The target is the SAM-dependent methyltransferase from *Coprothermobacter proteolyticus*, possibly one domain of it.

Target sequence: MNFSKENLFDRWAKKYDRDVFESDHNNEYPFAGYSKVLSFIWDRVNPKNDAKILDLGVGTGVLSSMLYEAGSSITALDCSPNMLTAAKEKMPDATFIQWDFSNGLPERLLEQAGNYDYVISTYALHHLNEEKQIEILLSLATLLKPQGTVFIGDISFEKRVNLETCRKHYQSLWDDEEFYIVAEEIINVLSHVYECTYDQISYCAGVLTLKPLLLPLKPS

Starting binder, a 90-residue minibinder: MYISDEEFEIYKKAIEEALEEAEEKGTDDMLDLTIIMAQIILLFHYSKESSYSELKILLKNVLSRYDKRKKNAKNPTPFSSIYKFAKKLL

A model of the two together, with the target as the first chain:
């Protein structure tokens, strides 16, 4: 019997993917809408012309590997060395950075101001509290080309009441250590630097789309 | 493509007014100052190099206020990434 750390993490990662599939298939929290969220982002990212894409929390590279195969240049961040190893197998020419986002963005990325056509993050930001989510999202504006776009696909809700309704229904599964975006609340902050849209995909998942915005000429 | 000199002055004035309003109301919290940093950094992206000296003056002002607030904060680095980038532009 093998008790190596690598074998345990491999088994756990496989189990996690199965839990994601079953949750999505059964339309249940926390992953109801997972495949539709990924499809929504896939349909809106143009990978042509060596598009430069930053993936925050790449995991095993489900979305990013499809974009990579379609011709995009991927830079991928994750805190898990096992996740990065799995993603490297799918994307051997991508750039990988092991980083914990609770510490903000790595200085290496800050040196790449204005470099990215797209930033994507799927099911990763709910590990950060609201203050850290806002820090990351504001910082991303500095990395985007002027016509660049951020897509955030995650467990999220249009309004606070939607989150509370979901929490009540799924009380026994609810993770109080996770922080889900409430779109109308976070857009109040982000609309100072981004044109913001939010699309609710399932009752507990959606996509926040952010495009850099010059300051409004009228109301601020 | 760069914004016009007229557009630059409009955006610069909007940033200056935001800083003055925050000071008058005593609402210079670290989130508000971070938003203003982001706005200045975005303006760098859209402006000619000839505008950079004026943008650096604005950035020094907001960073000075941020550093003052940081000394009094229980969480001294809540917005460390954008702060670090802002300092590199100086």
């Amino acid at each position: 019997m093998n008790f190596s750390k690598e074998n345990l993490f491999d088994r756990w990662a496989k189990k996690y993917d199965r839990d994601v599939f079953e949750s999505d298939h059964n339309n249940e929290y926390p992953f109801a809408g997972y495949s539709k969220v990924l499809s929504f982002i896939w349909d809106r990212v143009n990978p042509k012309n060596d598009a430069k894409i930053l993936d925050l929390g790449v995991g095993t590279g489900v979305l990013s590997s499809m974009l990579y195969e379609a011709g995009s240049s991927i830079t991928a961040l994750d805190c898990s060395p096992n996740m990065l190893t799995a993603a490297k197998e799918k994307m051997p020419d991508a750039t990988f950075i092991q980083w914990d986002f609770s510490n903000g963005l790595p200085e290496r990325l800050l040196e790449q101001a204005g470099n990215y056509d797209y930033v994507i993050s799927t099911y990763a930001l709910h590990h950060l509290n609201e203050e850290k989510q806002i820090e990351i999202l504001l910082s991303l504006a500095t990395l985007l080309k002027p016509q660049g776009t951020v897509f955030i696909g995650d467990i999220s809700f249009e309004k606070r009441v939607n989150l509370e309704t979901c929490r009540k229904h799924y009380q026994s599964l609810w993770d109080d250590e996770e922080f889900y975006i409430v779109a109308e609340e976070i857009i109040n902050v982000l609309s100072h630097v981004y044109e913001c849209t939010y699309d609710q995909i399932s009752y507990c998942a959606g996509v926040l789309t952010l495009k850099p915005l010059l300051l409004p000429l009228k109301p601020s | 493509m760069y914004i016009s000199d007229e557009e630059f002055e409009i955006y610069k004035k909007a940033i200056e007014e935001a800083l003055e309003e925050a000071e008058e109301k005593g609402t210079d919290d670290m989130l508000d100052l971070t938003i203003i940093m982001a706005q200045i950094i975005l303006l760098f992206h859209y402006s000619k190099e000839s505008s950079y000296s004026e943008l650096k003056i604005l950035l020094k002002n907001v960073l000075s206020r941020y550093d003052k607030r940081k000394k009094n904060a229980k969480n001294p680095t809540p917005f460390s990434s954008i702060y670090k980038f802002a300092k590199k532009l100086l």

Nothing here is measured: the structures are computed models, and each verdict on binding is a computational call that rests on how a structure prediction model rated the interface.

## Candidate 1: F85V and K88R

The mutation pair F85V and K88R is worth a look, because it is predicted to improve binding to the target. Both positions sit on the binder's helix 4. In the starting design, F85 packs against the target's L110, A113 and T142, while K88 lies along E107 and forms a salt bridge with it. After the change, V85 keeps only L110. R88 keeps the salt bridge with E107 and also reaches E111. Nearby, the binder's S81 and K84 now pack on L110, while F79 loses its contact with E131. A likely reason is that arginine's longer, positively charged side chain can serve two acidic residues, but the two mutations arrive together and can't be separated. Both carry forward, and this becomes the template.

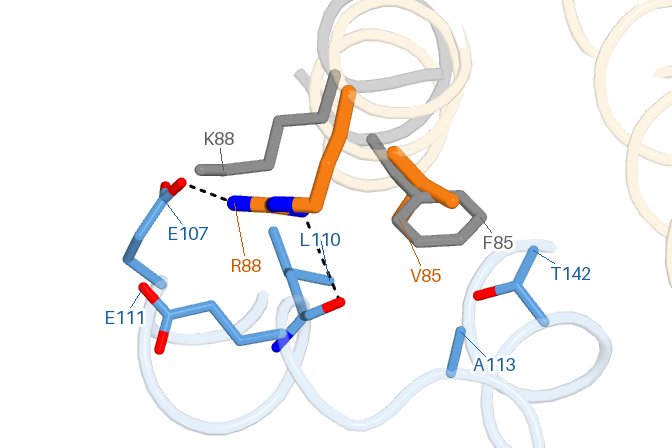
F85V and K88R, with the old side chains in gray, the new ones in orange, and the target's E107, L110, E111, A113 and T142 in blue. Only one of the repeated predictions is pictured each time, with dashes for its possible hydrogen bonds; a bond that most other predictions lack is treated as absent in the text.

## Candidate 2: L42Q and F79Y

When L42Q and F79Y are introduced into the template, binding to the target is predicted to be weakened. L42 is on helix 2, where it packs against the target's A141. Q42 gives up that contact and its side chain hydrogen-bonds to the backbone of V193 instead. On helix 4, F79 only grazes E135, whereas Y79 rests against both E131 and E135. Around helix 1, the binder's A14 picks up L217 and I15 lets go of L215; Q39 on helix 2 trades L215 for L217. The probable weak point is Q42, a polar side chain where a greasy one had sat against alanine, though this pair alone doesn't prove it. The template stays as it was.

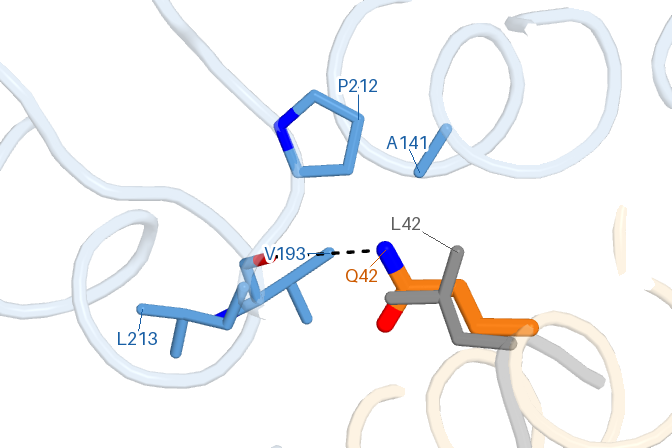
L42Q beside the target's A141, V193, P212 and L213.

## Candidate 3: H45Y

The effect of H45Y on binding is predicted to be strongly detrimental. H45 is on helix 2, and in the template it packs on the target's A113 while its side chain hydrogen-bonds to the backbone of T142. With tyrosine here, the model no longer settles on a trustworthy placement of the binder, so there are no new contacts to interpret. Tyrosine is bulkier than histidine, and the extra size may not be accommodated in this context. That is only an inference, and it concerns this template rather than tyrosine in general. H45 stays.

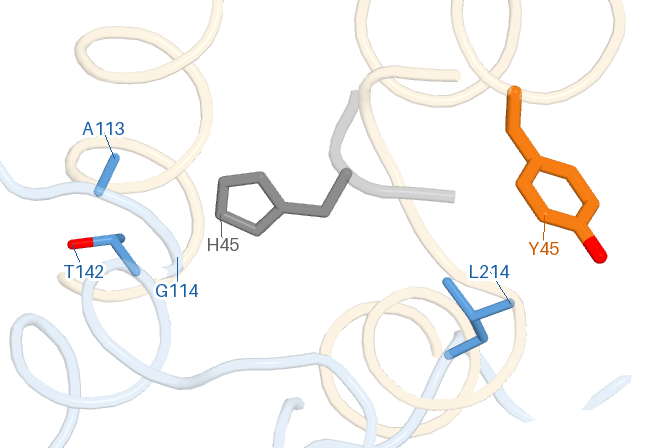
H45Y laid onto the earlier design's pose, near the target's A113, G114, T142 and L214.

## Candidate 4: L42Y and K84I

Under L42Y and K84I, binding to the target is predicted to be much worse. L42 again starts out against A141. Y42 leaves that residue and packs on P212. On helix 4, K84 touches L110 in the template; I84 keeps that contact and adds E107. Elsewhere, the binder's I15 loses L215, and Y46 loses its side-chain hydrogen bond to the backbone of P146. The larger, aromatic Y42 may be too big to sit where leucine does, which would fit the shift from A141 to P212. K84I changes at the same time, however, and removes a positive charge near E107, so the blame can't be assigned. Neither mutation is kept.

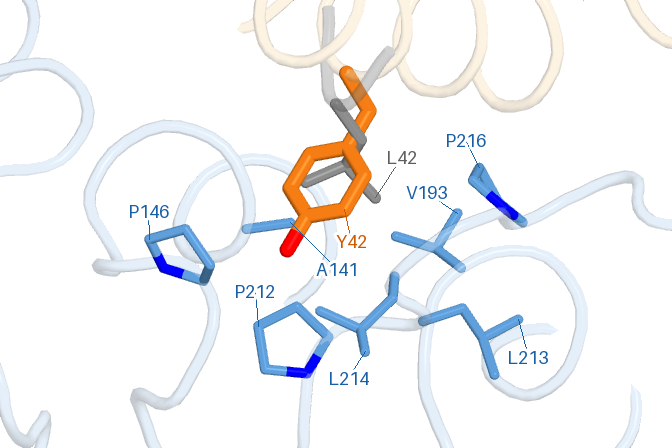
L42Y among the target's A141, P146, V193, P212, L213, L214 and P216.

## Candidate 5: L42E, S81F and R88W

If I had to sum up L42E, S81F and R88W in a word, it'd be worse, and by a large predicted margin. E42 swaps A141 for V193. On helix 4, S81 has been packing on L110 and using its side chain to hydrogen-bond to the backbone of L105. F81 loses that hydrogen bond but packs broadly, against L105, P106, L109, L110, S139 and L143. R88 had a salt bridge with E107 and packed on E111; W88 merely brushes E111. K84 does pick up a salt bridge with E107, which evidently doesn't rescue the candidate. The mutations put a negative charge against a hydrophobic patch and remove a positive one from an acidic patch, and either could plausibly hurt. What the result does show is that the wide new packing of F81 isn't enough. The template is unchanged.

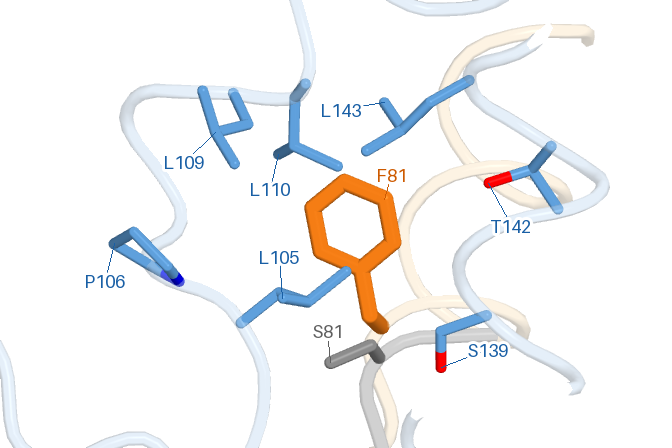
S81F with the target's L105, P106, L109, L110, S139, T142 and L143.

## Candidate 6: F79Y

Under F79Y, the predicted affinity of this binder does not move appreciably. This is the helix 4 mutation from candidate 2, now on its own. F79 grazes E135 in the template, and Y79 packs on it more firmly. The two side chains are both aromatic and similar in size, so a small effect is unsurprising. The result also sharpens the reading of candidate 2: with F79Y about neutral by itself, the loss there probably comes from L42Q. F79 remains in the template.

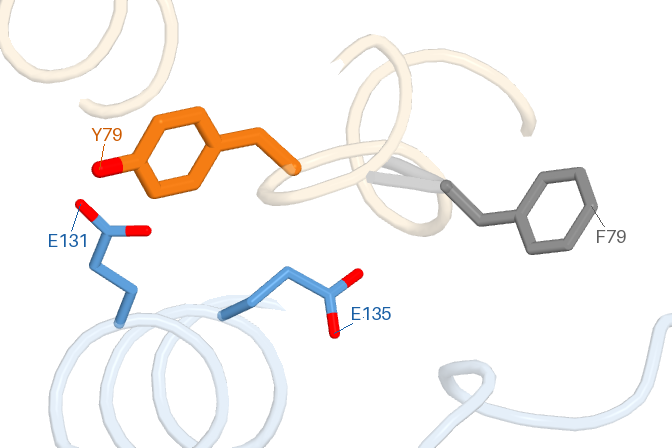
F79Y, with the old binder laid onto the new pose, next to the target's E131 and E135.

## Candidate 7: M37A

M37A is worth a look, because it isn't predicted to move binding to the target noticeably. M37 lies on helix 2 but has no steady contact with the target, and neither does A37. The one recorded shift is elsewhere, where the binder's Y11 on helix 1 loses L217. Trimming a side chain that doesn't take part in the interface would be expected to cost little, and that is what the prediction shows. M37 stays in place.

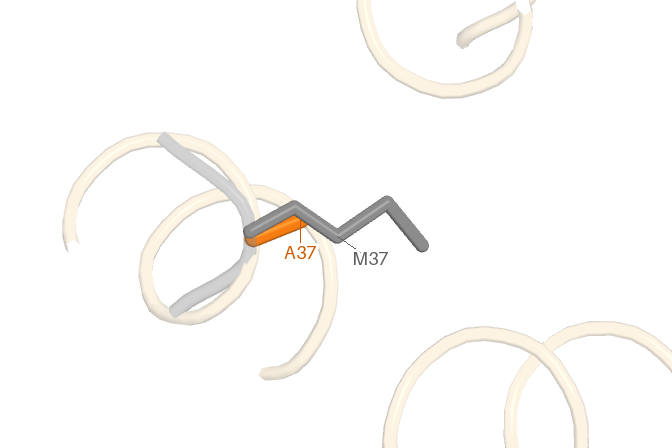
M37A, at a position with no target residue close enough to be drawn.

## Candidate 8: I35Q, L42W and V85A

When I35Q, L42W and V85A are introduced into the template, binding to the target is predicted to be greatly weakened. In the template, I35 on helix 2 packs against H192, L42 against A141, and V85 on helix 4 against L110. With all three replaced, the binder has no reliably predicted placement, so the new side chains can't be read contact by contact. The mutations bring a polar group, a bulky ring and a much smaller side chain to positions that had held mid-sized hydrophobic residues. Any of them might be responsible, and the candidate doesn't say which. All three are dropped.

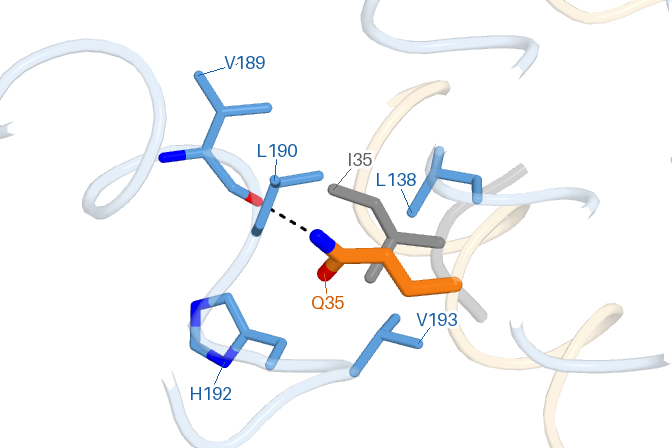
I35Q near the target's L138, V189, L190, H192 and V193.

## Candidate 9: H45Y, P78L and F79Y

The combined effect of H45Y, P78L and F79Y on binding is predicted to be favorable. Y45 now packs on A113, G114 and T142, and its side chain keeps the hydrogen bond to the backbone of T142. On helix 4, P78 had only grazed E135, while L78 packs on E131 and E135. Y79 packs on E135, as it did alone. The binder's I35 gains L138, V85 gains T142, and K84 forms a salt bridge with E107.

Set beside candidate 3, this is instructive: the same H45Y does badly by itself. Since F79Y alone is about neutral, P78L may be what makes the difference, perhaps through leucine's larger reach over the target, but P78L hasn't been tried by itself. All three mutations carry forward together into the new template.

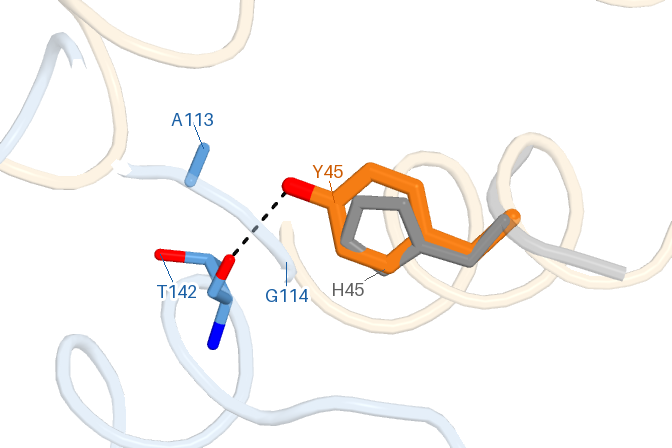
H45Y with the target's A113, G114 and T142.

## Candidate 10: Y45N and I82V

Under Y45N and I82V, binding to the target is predicted to be about unaffected. N45 gives up everything Y45 had, namely the packing on A113, G114 and T142 and the hydrogen bond to the backbone of T142, and only skims L144. I82, on helix 4, packs on L138 and S139, and V82 does the same. The binder's L42 gains V193, and the backbone of S81 gains a hydrogen bond to E135. These gains may offset the loss at position 45, but the contacts don't settle why the prediction holds steady. The template keeps Y45 and I82.

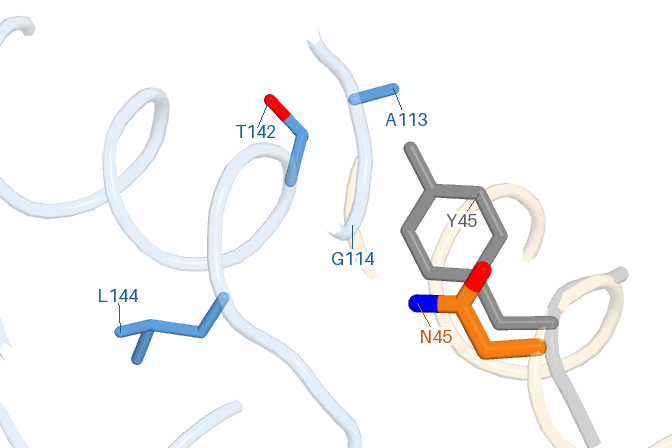
Y45N by the target's A113, G114, T142 and L144.

## Candidate 11: Y45F, I82V and K84E

If I had to sum up Y45F, I82V and K84E in a word, it'd be neutral, at least as predicted. F45 keeps the packing on A113, G114 and T142 but, lacking the hydroxyl, loses the hydrogen bond to the backbone of T142. V82 again holds L138 and S139. E84 still packs on L110 but gives up the salt bridge with E107, as expected when a positive charge becomes a negative one facing a glutamate. The backbone of S81 again gains a hydrogen bond to E135. Taken together, neither the tyrosine's hydrogen bond nor the K84 salt bridge looks indispensable, though offsetting effects can't be excluded. The template is unchanged.

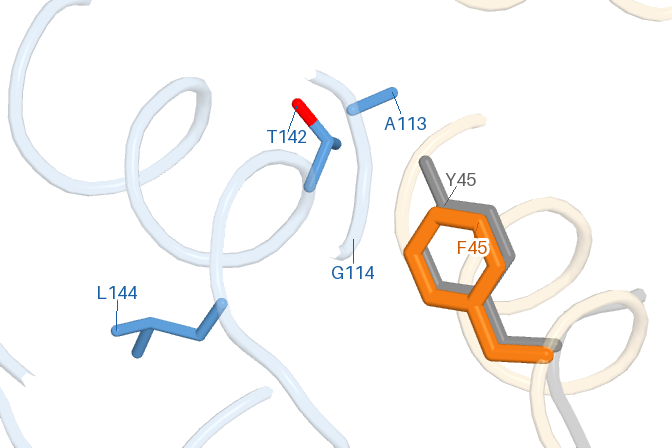
Y45F by the target's A113, G114, T142 and L144.

## Candidate 12: L42I

Under L42I, the predicted affinity of this binder hardly moves. In the current template L42 packs on P212, and I42 does too. Around it, Y45 gains P146, I82 gains T142 and V85 gains A113, while Y46 loses its side-chain hydrogen bond to the backbone of P146 and S81 loses one to E135. Leucine and isoleucine are equally greasy and nearly the same size, which probably explains the tie. L42 stays.

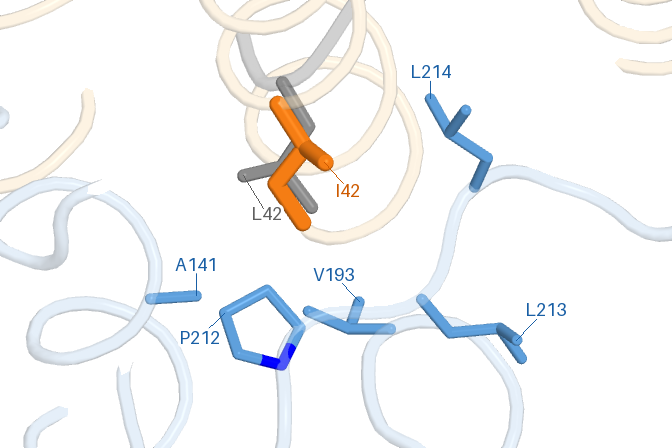
L42I with the target's A141, V193, P212, L213 and L214.

## Candidate 13: A38R

A38R is worth a look, because it is predicted to impair binding to the target severely. A38 sits on helix 2 and just brushes V193. With arginine in its place, the model finds no dependable placement for the binder, so no replacement contacts can be described. Arginine is long and charged where alanine is small and neutral, and it probably can't be fitted against this part of the target. A38 is retained.

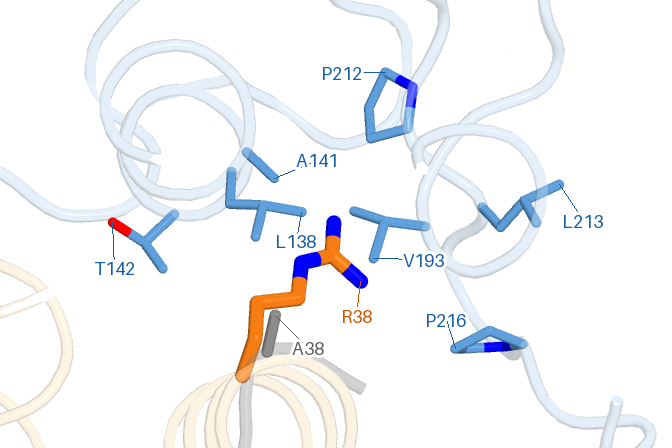
A38R near the target's L138, A141, T142, V193, P212, L213 and P216.

## Candidate 14: I15V, L31K and V85I

When I15V, L31K and V85I are introduced into the template, binding to the target is predicted to be weakened. On helix 1, I15 packs on L215, and the shorter V15 scarcely reaches it. On helix 2, L31 packs on V189, as does K31. On helix 4, V85 and I85 both pack on L110 and T142. The backbone of S81 gains a hydrogen bond to E135. The charge that lysine brings next to a valine is one plausible cost and the shortened I15 another, and the candidate can't separate them. The template stands.

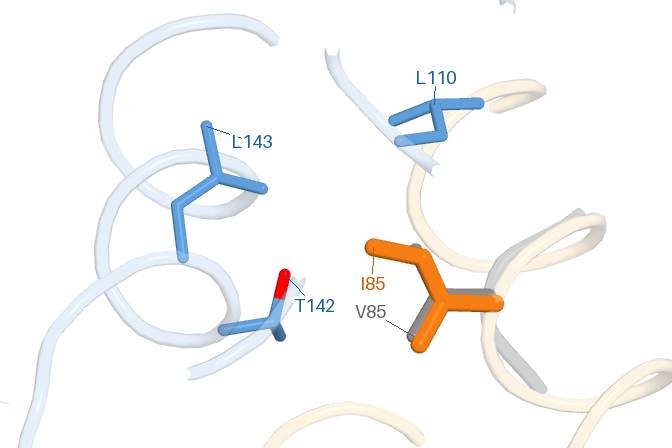
V85I with the target's L110, T142 and L143.

## Candidate 15: Y45D

The effect of Y45D on binding is predicted to be detrimental. D45 loses the packing on A113, G114 and T142 along with the hydrogen bond to the backbone of T142, and it touches L144 and P146 only lightly. The binder's I35 also loses L138, L78 loses E135, and K84 loses its salt bridge with E107, while the backbone of S81 gains a hydrogen bond to E135. N45 gave up the same contacts at this position without a clear penalty, albeit alongside I82V, so aspartate's negative charge is the likelier problem. Y45 is kept.

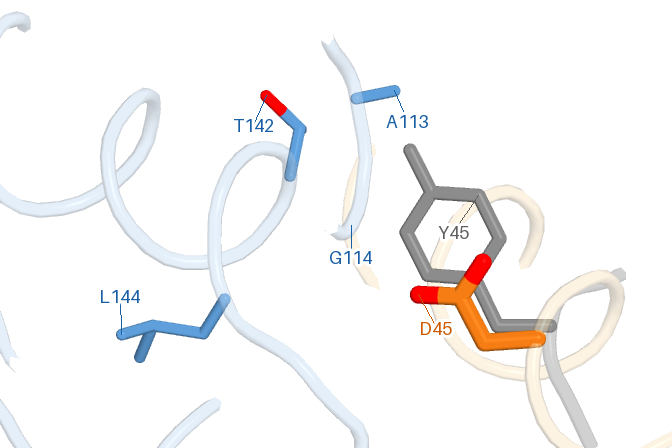
Y45D by the target's A113, G114, T142 and L144.

## Candidate 16: L31F

Under L31F, binding to the target is predicted to be essentially unaffected. L31 packs on V189, and F31 does the same. V85 gains A113, and S81 loses its hydrogen bond to E135. Both side chains are hydrophobic, so phenylalanine probably just replaces one greasy contact with another. The template keeps L31.

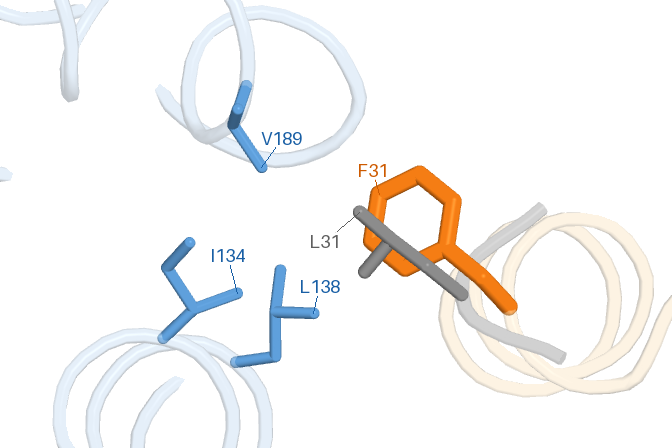
L31F with the target's I134, L138 and V189.

## Candidate 17: A38V

If I had to sum up A38V in a word, it'd be better, again as a prediction. A38 had barely touched V193, while V38 packs on both V193 and T142. V85 also gains A113. Against that, S81 loses its hydrogen bond to E135 and K84 its salt bridge with E107. Valine is a little larger than alanine and still uncharged, so it probably fills space that alanine left open. The mutation is carried forward.

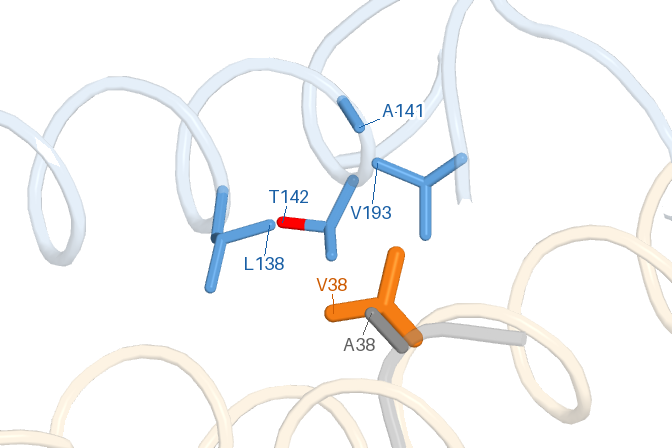
A38V with the target's L138, A141, T142 and V193.

## The best design

The A38V candidate is the overall best. It carries A38V, H45Y, P78L, F79Y, F85V and K88R, and is predicted to bind far better than the starting design.

Final binder sequence: MYISDEEFEIYKKAIEEALEEAEEKGTDDMLDLTIIMVQIILLFYYSKESSYSELKILLKNVLSRYDKRKKNAKNPTLYSSIYKVAKRLL

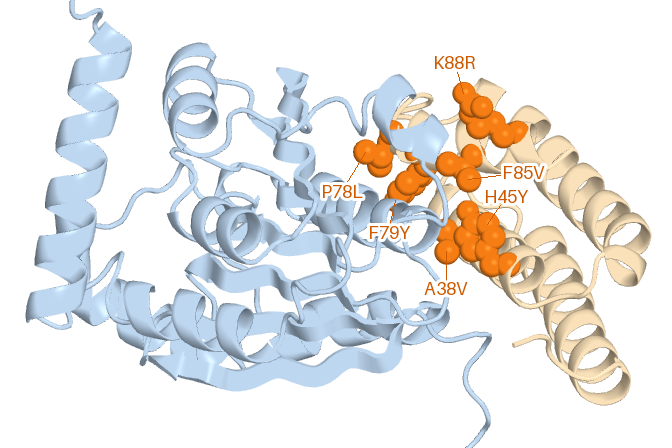
The whole final complex, with the target in pale blue, the binder in pale orange, and the side chains that differ from the start as orange spheres.

## What this target wants from a binder

The predictions favor a hydrophobic face on helix 2. Position 42 wants a mid-sized aliphatic residue: leucine and isoleucine are equivalent, glutamine probably costs binding, and tyrosine, glutamate and tryptophan appear only in candidates that do much worse. Position 38 wants something small and uncharged, with valine better than alanine and arginine to be avoided. Position 31 accepts leucine or phenylalanine against V189; lysine is doubtful.

Position 45 depends on its surroundings. Tyrosine works alongside L78 and Y79 but not in the earlier template, phenylalanine and asparagine seem tolerated, and aspartate is best avoided.

On helix 4, the predictions favor a positive charge at position 88, facing the target's E107 and E111, and a leucine at position 78 beside E131 and E135, though both arrived with other mutations. Valine suits position 85 in the best design, but no candidate tests it alone. The salt bridge from K84 appears optional, since the best design does without it.

More contact isn't automatically better, as S81F suggests. The safer course is to keep the helix 2 face greasy and modest in size, put positive charge only where the target is acidic, and test paired changes separately before trusting either one.